Side-chain edits in a nanobody against a bacterial nucleotidyl transferase domain

The target is a bacterial polymerase nucleotidyl transferase domain-containing protein: MIPELNQSGVLPPFIPEQGPTDPAGMAPYKTTITEFIHRYAHTFERRAILRGLLDYRRKLKSIGVRNGFQWLDGSFVEDVELNRGRPPSDVDIVTFALRPTNDLELWKKLVYENTDLFLPNEAKQKYCCDAYFVDLNTHPIHVVSNTRYWFGLFSHQRESYLWKGMVEIPIDCSDDEALEILDREAGNA

The starting nanobody, numbered sequentially along the chain, is: QVQLQESGGGLVQAGGSLRLSCKASGILLSLSPVTWYRQAPGKERELVALILILGLETTVDSVKGRFTISRDNVQNTVYLEMNNLKPEDTAVYYCNAYSGARKRFYWGQGTQVTVSS

In silico complex, binder last:
Amino acid sequence: MIPELNQSGVLPPFIPEQGPTDPAGMAPYKTTITEFIHRYAHTFERRAILRGLLDYRRKLKSIGVRNGFQWLDGSFVEDVELNRGRPPSDVDIVTFALRPTNDLELWKKLVYENTDLFLPNEAKQKYCCDAYFVDLNTHPIHVVSNTRYWFGLFSHQRESYLWKGMVEIPIDCSDDEALEILDREAGNA
Amino acid sequence: QVQLQESGGGLVQAGGSLRLSCKASGILLSLSPVTWYRQAPGKERELVALILILGLETTVDSVKGRFTISRDNVQNTVYLEMNNLKPEDTAVYYCNAYSGARKRFYWGQGTQVTVSS
């Protein structure tokens, strides 16, 4: 479940009633793609970004990247319209996943054939996703180092350094209901 | 200020080798995917090789087995080792990185590689 924004217009780093010591009340907040769509699809600009996110997720799954999760962050999970007077332009995403194959050469080929999933510049242009990939088959020391970096970066609002939370969703789920909801929200706009 | 600087280009005979370097300042290349592109005269810029944040490296099929990309985190430098060079590898080679912290792309100015027959 995604908590309400705090007084600063960001997700809280932890749910105040649970304090900073209960893992269940700390960011990243685990949720579903459907709940995420429901929460954030309230403007035309946001719906365009969310459609890009669903396309990005569909392509990831199409090449077998299913075993893992994604962190979602950036101004997209904030009240950026109020706080900055403009819509968000993308969603920040880090995908943490196991490889779809144990064949290293096949994996390398999948990566260079699908650079729109793995290079942030291409993902941003094609999917409105400022997207990064953390390969969980890498040596655990490096996975830990990278996870700490992304958690730290995603836990702070740009420029102000305000401590904030973020959202976590699984990769391996059907996005069909989320897409139907998104199409219905667009029709009601 | 972020700066990427390529070096190591030059004139080489076909079958020869070169090692290109992309040295960065103001950005950590260990926290960015880094790509090598090349552009031959009159042609579009094309991807050659990439290395992801956690070190997975790959090259396009046309240079597979001849080119290797690697990273030295201590020197904050990415390399493109080019072996068995062919005249069709003649191009200006560029490195590119993206900063998640700054949300910006950075390009080097390029280094010329010329392979004579």

All structures and binding outcomes here are predictions, with no experiments behind them.

The first mutant changes G to S at position 100 and K to G at position 103, both in CDR3. Predicted binding matches the starting design, which remains the running best. S100 packs against target Y132 and W150 and hydrogen-bonds to Y149, while removing K103 gives up salt bridges to target D90, D92 and D130. Gain and loss may cancel.

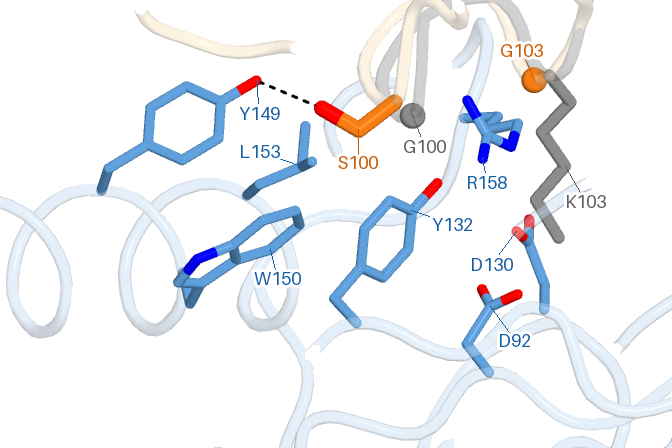
G to S at 100 and K to G at 103, with old side chains gray, new ones orange, and target residues including D92, Y132 and W150 blue. The close-ups each come from a single predicted structure, whose polar contacts are dashed; only those that persist from model to model count as bonds in the text.

A mutant with P to I at position 33 (CDR1) and L to S at position 56 (CDR2) is predicted to stick less well than the running best. I33 still meets target P120. Serine, though, trades the leucine's packing on target W107, K108 and V111 for a hydrogen bond to D135, probably a poor exchange for buried nonpolar surface.

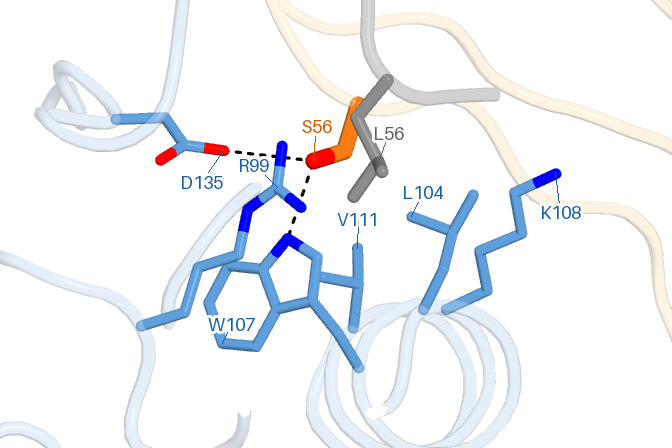
L to S at 56, with target W107, K108, V111 and D135.

Next come P to G at position 33 and, in CDR2, L to I at 52, L to Y at 56 and T to L at 59. Per the model, these probably impair recognition severely. No reliable complex emerges, so the cause is unclear, although both leucines had sat against target V111.

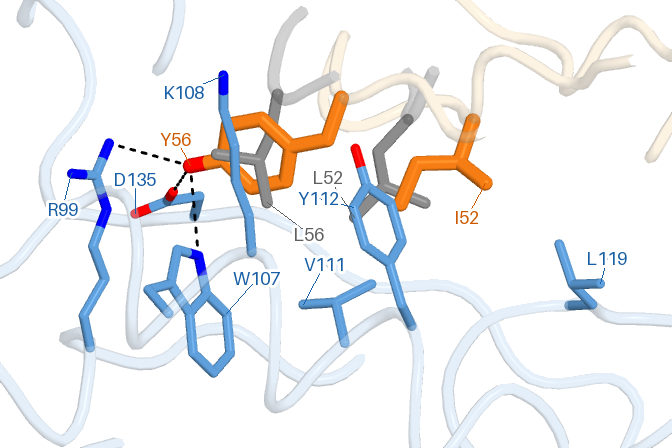
L to Y at 56 and L to I at 52, with target W107, K108 and V111.

With P to W at position 33 and T to W at position 58 (CDR2), predicted affinity falls steeply, again without a trustworthy pose. Binder P33 had rested on target P120, and T58 on K108 and Y112. Either tryptophan could be too bulky.

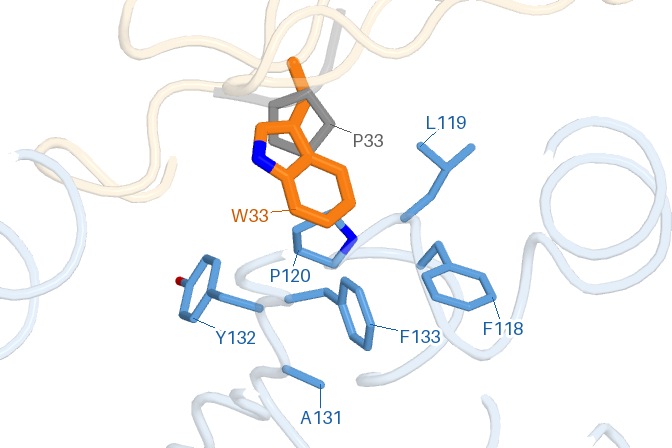
P to W at 33, with target F118, L119 and P120.

T to W at position 58 alone is predicted to make a much poorer binder, with no dependable placement. This edit therefore suffices to do the damage. Threonine hydrogen-bonds to the backbone of target K108, and a large indole probably cannot reproduce that close fit against the helix.

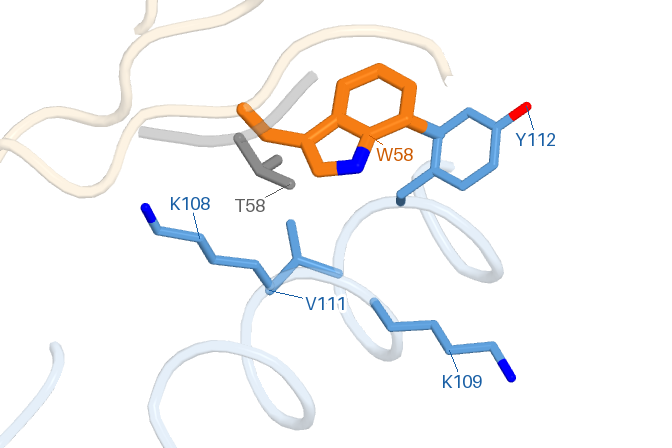
T to W at 58, with target K108 and Y112.

Introducing L to Q at position 50 (CDR2) and Y to E at position 98 (CDR3) badly impairs modelled binding and leaves the pose uncertain. Binder L50 made little contact, but Y98 packed on target P120, D130 and Y132 and hydrogen-bonded to D130. Glutamate would remove the ring and bring negative charge near that aspartate.

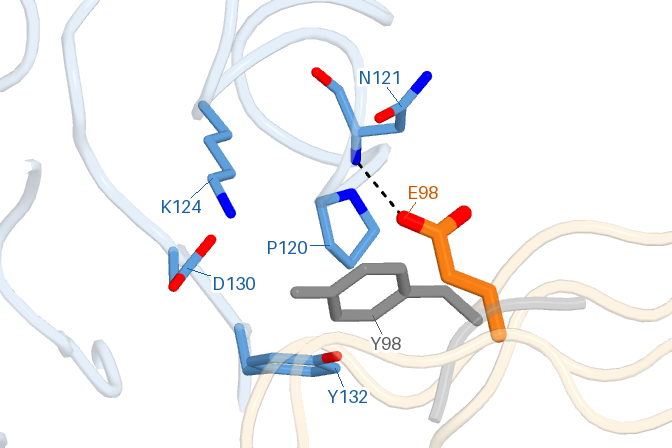
Y to E at 98, with target P120, D130 and Y132.

The next mutant has L to V at position 52, L to I at 54, L to F at 56 and G to D at 100. Its computed result is far worse than the running best. All three CDR2 leucines had packed on the target, so their shapes may matter, but without a credible pose no edit can be singled out.

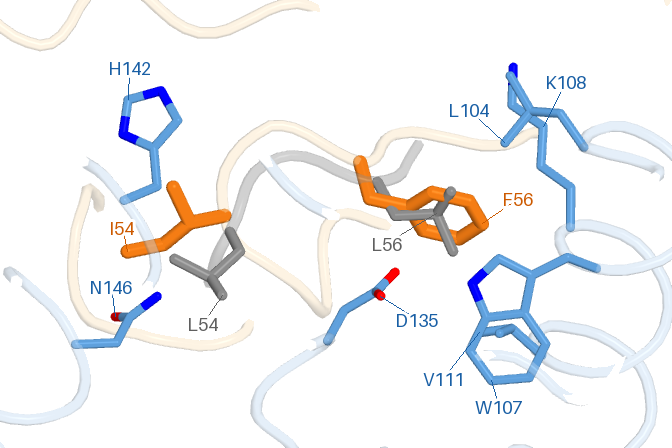
L to I at 54 and L to F at 56, with target W107, V111, H142 and N146.

The binder bearing F to E at position 105 (CDR3) is expected to hold the target better, and it becomes the running best. Phenylalanine only packed against target N121, whereas glutamate also hydrogen-bonds to it, which plausibly suits an amide neighbor. Binder Y98 gains contact with N121 too, though K103 loses its salt bridge to D130.

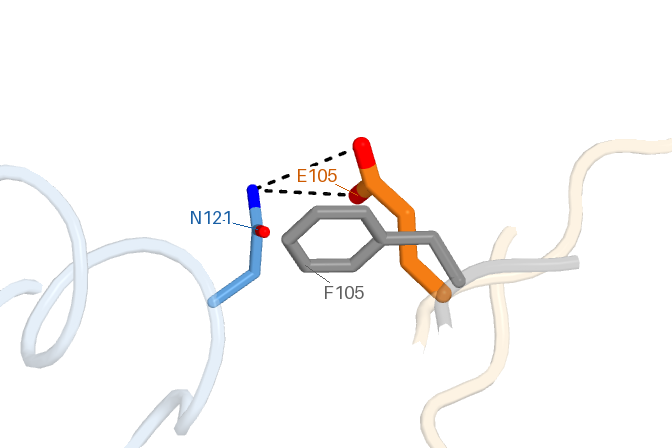
F to E at 105, with target N121.

T to N at position 58 with A to V at position 101 (CDR3) probably weakens recognition, according to the model. N58 keeps the threonine's contacts with target K108 and Y112, and residue 101 still only grazes the target. The contacts don't explain the drop.

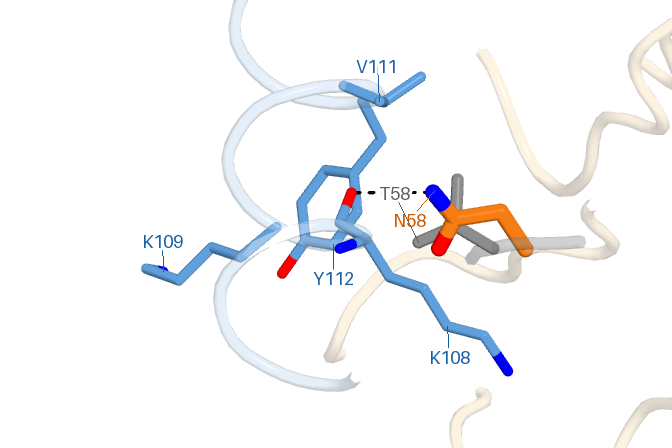
T to N at 58, with target K108 and Y112.

For L to T at position 50 plus I to V at position 53 (CDR2), predicted affinity falls. Neither position makes much contact before or after, but binder T35 leaves target L119 and T58 loses its hydrogen bond to the K108 backbone. The cost may be indirect, through a shift in how the nanobody sits.

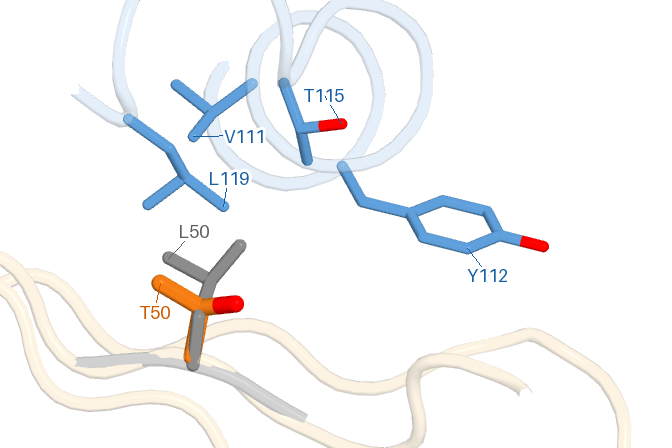
L to T at 50, with target V111, Y112, T115 and L119.

Against the running best, T to W at position 58 with Y to I at position 98 is predicted to give a far poorer binder. W58 packs on target K108, K109 and Y112 but lacks the backbone hydrogen bond. I98 loses both the D130 hydrogen bond and contact with Y132. Since the tryptophan was damaging alone, the isoleucine's share is uncertain.

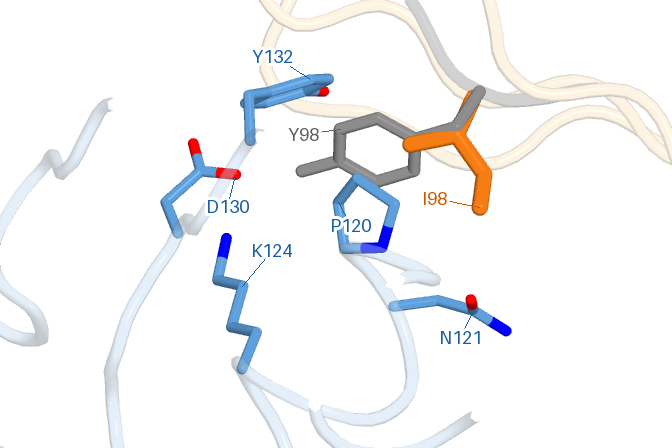
Y to I at 98, with target P120, D130 and Y132.

Introducing G to S at position 100 with R to E at position 104 (CDR3) improves modelled binding, and both edits carry forward. Serine again reaches target Y132, W150 and Y149 where glycine hardly touched, this time with binder K103 retained. Neither residue at 104 makes lasting contact. The serine's fit is the visible explanation, but the charge reversal may contribute.

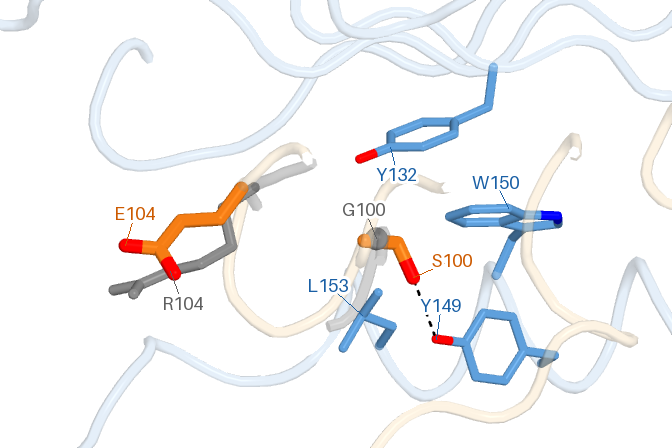
G to S at 100 and R to E at 104, with target Y132, Y149 and W150.

Next are L to G at position 31 (CDR1), P to A at 33, I to V at 53 and A to P at 101. The computed comparison favors this mutant, making it the running best. A33 keeps target P120, and V53 touches Y132 as well as W150. G31 largely releases target Y149, while binder L54 leaves V134, T138 and H142 to pack on Y149 and form a backbone hydrogen bond with N146. P101 loses a backbone hydrogen bond to target R158. Smaller side chains may let the loops settle differently, but no single edit can take the credit.

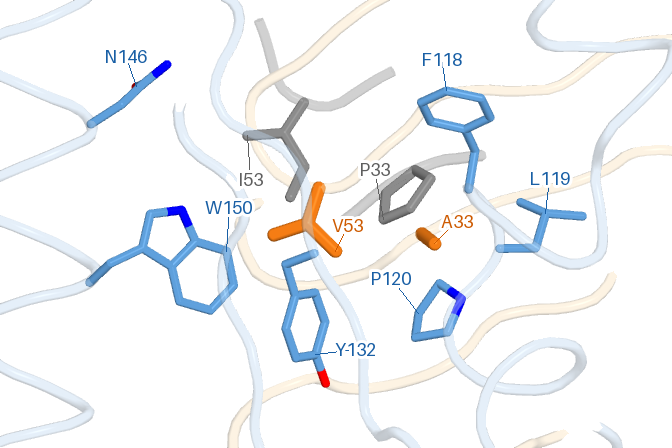
I to V at 53 and P to A at 33, with target P120, Y132 and W150.

A mutant carrying G to I at position 31, L to Y at 52, V to D at 53 and L to N at 54 is predicted to stick far less well. I31 adds little, and Y52 gains a hydrogen bond to the backbone of target F118. However, D53 and N54 lose the packing on target Y132, W150, N146 and Y149, suggesting this largely aromatic patch prefers nonpolar partners at those positions.

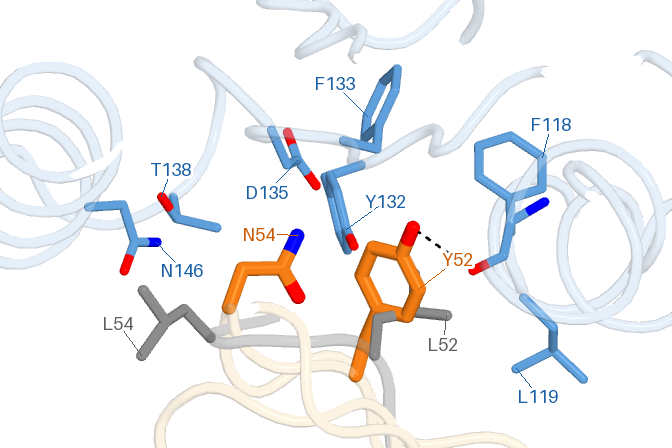
L to N at 54 and L to Y at 52, with target F118, D135 and N146.

Per the model, T to D at position 58, Y to S at 98, S to M at 100 and P to W at 101 probably impair recognition greatly. D58 still touches target K108, and M100 and W101 add packing around L153. Yet S98 loses hydrogen bonds to target K124 and D130, and M100 loses the one to Y149. Extra bulk apparently cannot make up for these losses.

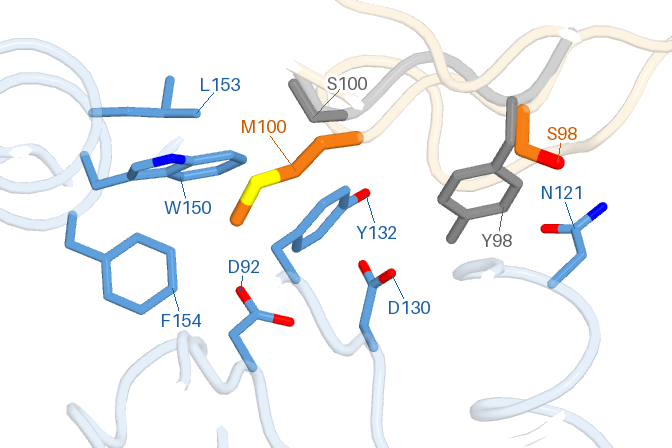
S to M at 100 and Y to S at 98, with target D130, Y132, W150 and L153.

With L to P at position 56 and T to Q at position 58, predicted affinity drops sharply. Q58 hydrogen-bonds to the backbone of target K108 and packs on V111, but P56 makes no sustained contact. Losing the leucine's grip on W107, K108 and V111 is the likelier cause, and proline may also distort the loop.

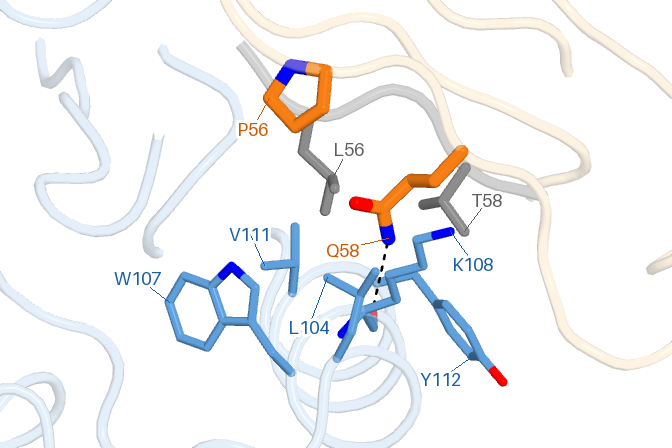
T to Q at 58 and L to P at 56, with target W107, K108 and V111.

L to E at position 56 with Y to E at position 98 is expected to leave a much poorer binder. E56 swaps its helix packing for a salt bridge to target R99, uncomfortably near the negative D135. E98 hydrogen-bonds to the backbone of target N121 but loses P120, K124 and D130. The new polar contacts seem to be weak substitutes.

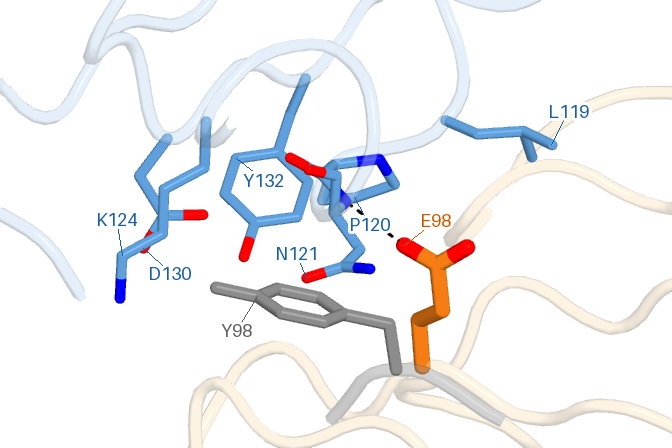
Y to E at 98, with target P120, N121, K124 and D130.

The overall best carries G31, A33, V53, S100, P101, E104 and E105. It has a confidently modelled interface and is predicted to bind far better than the start: QVQLQESGGGLVQAGGSLRLSCKASGILLSGSAVTWYRQAPGKERELVALILVLGLETTVDSVKGRFTISRDNVQNTVYLEMNNLKPEDTAVYYCNAYSSPRKEEYWGQGTQVTVSS

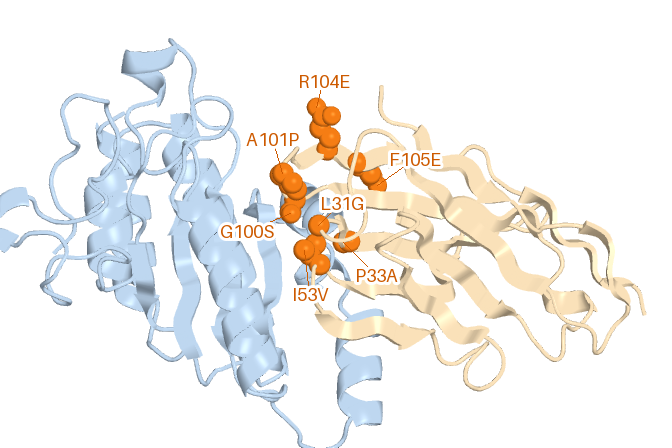
The whole final complex, with the target pale blue, the binder pale orange and changed side chains as orange spheres.

The predictions favor a nonpolar CDR2 face: binder L56 against target W107, K108 and V111, L52 on F118, L50 on V111 and Y112, and V53 and L54 on the patch around Y132, N146, Y149 and W150. Small residues appear to suit binder position 33, as alanine against target P120, and position 58, as threonine against K108. In the framework, binder D61 meets target Y112 and K64 pairs with target E105, though neither was varied.

In CDR3, they favor specific polar contacts: binder Y98 bonding to target K124 and D130, S100 to Y149, K103 pairing with D90 and D92, and E105 bonding to N121. That glutamate is the only gain isolated to one edit. Avoid tryptophan at binder position 58, and be wary of replacing L56 or Y98 or making 53 and 54 polar, since every mutant doing so fares worse in the models, although always alongside other edits.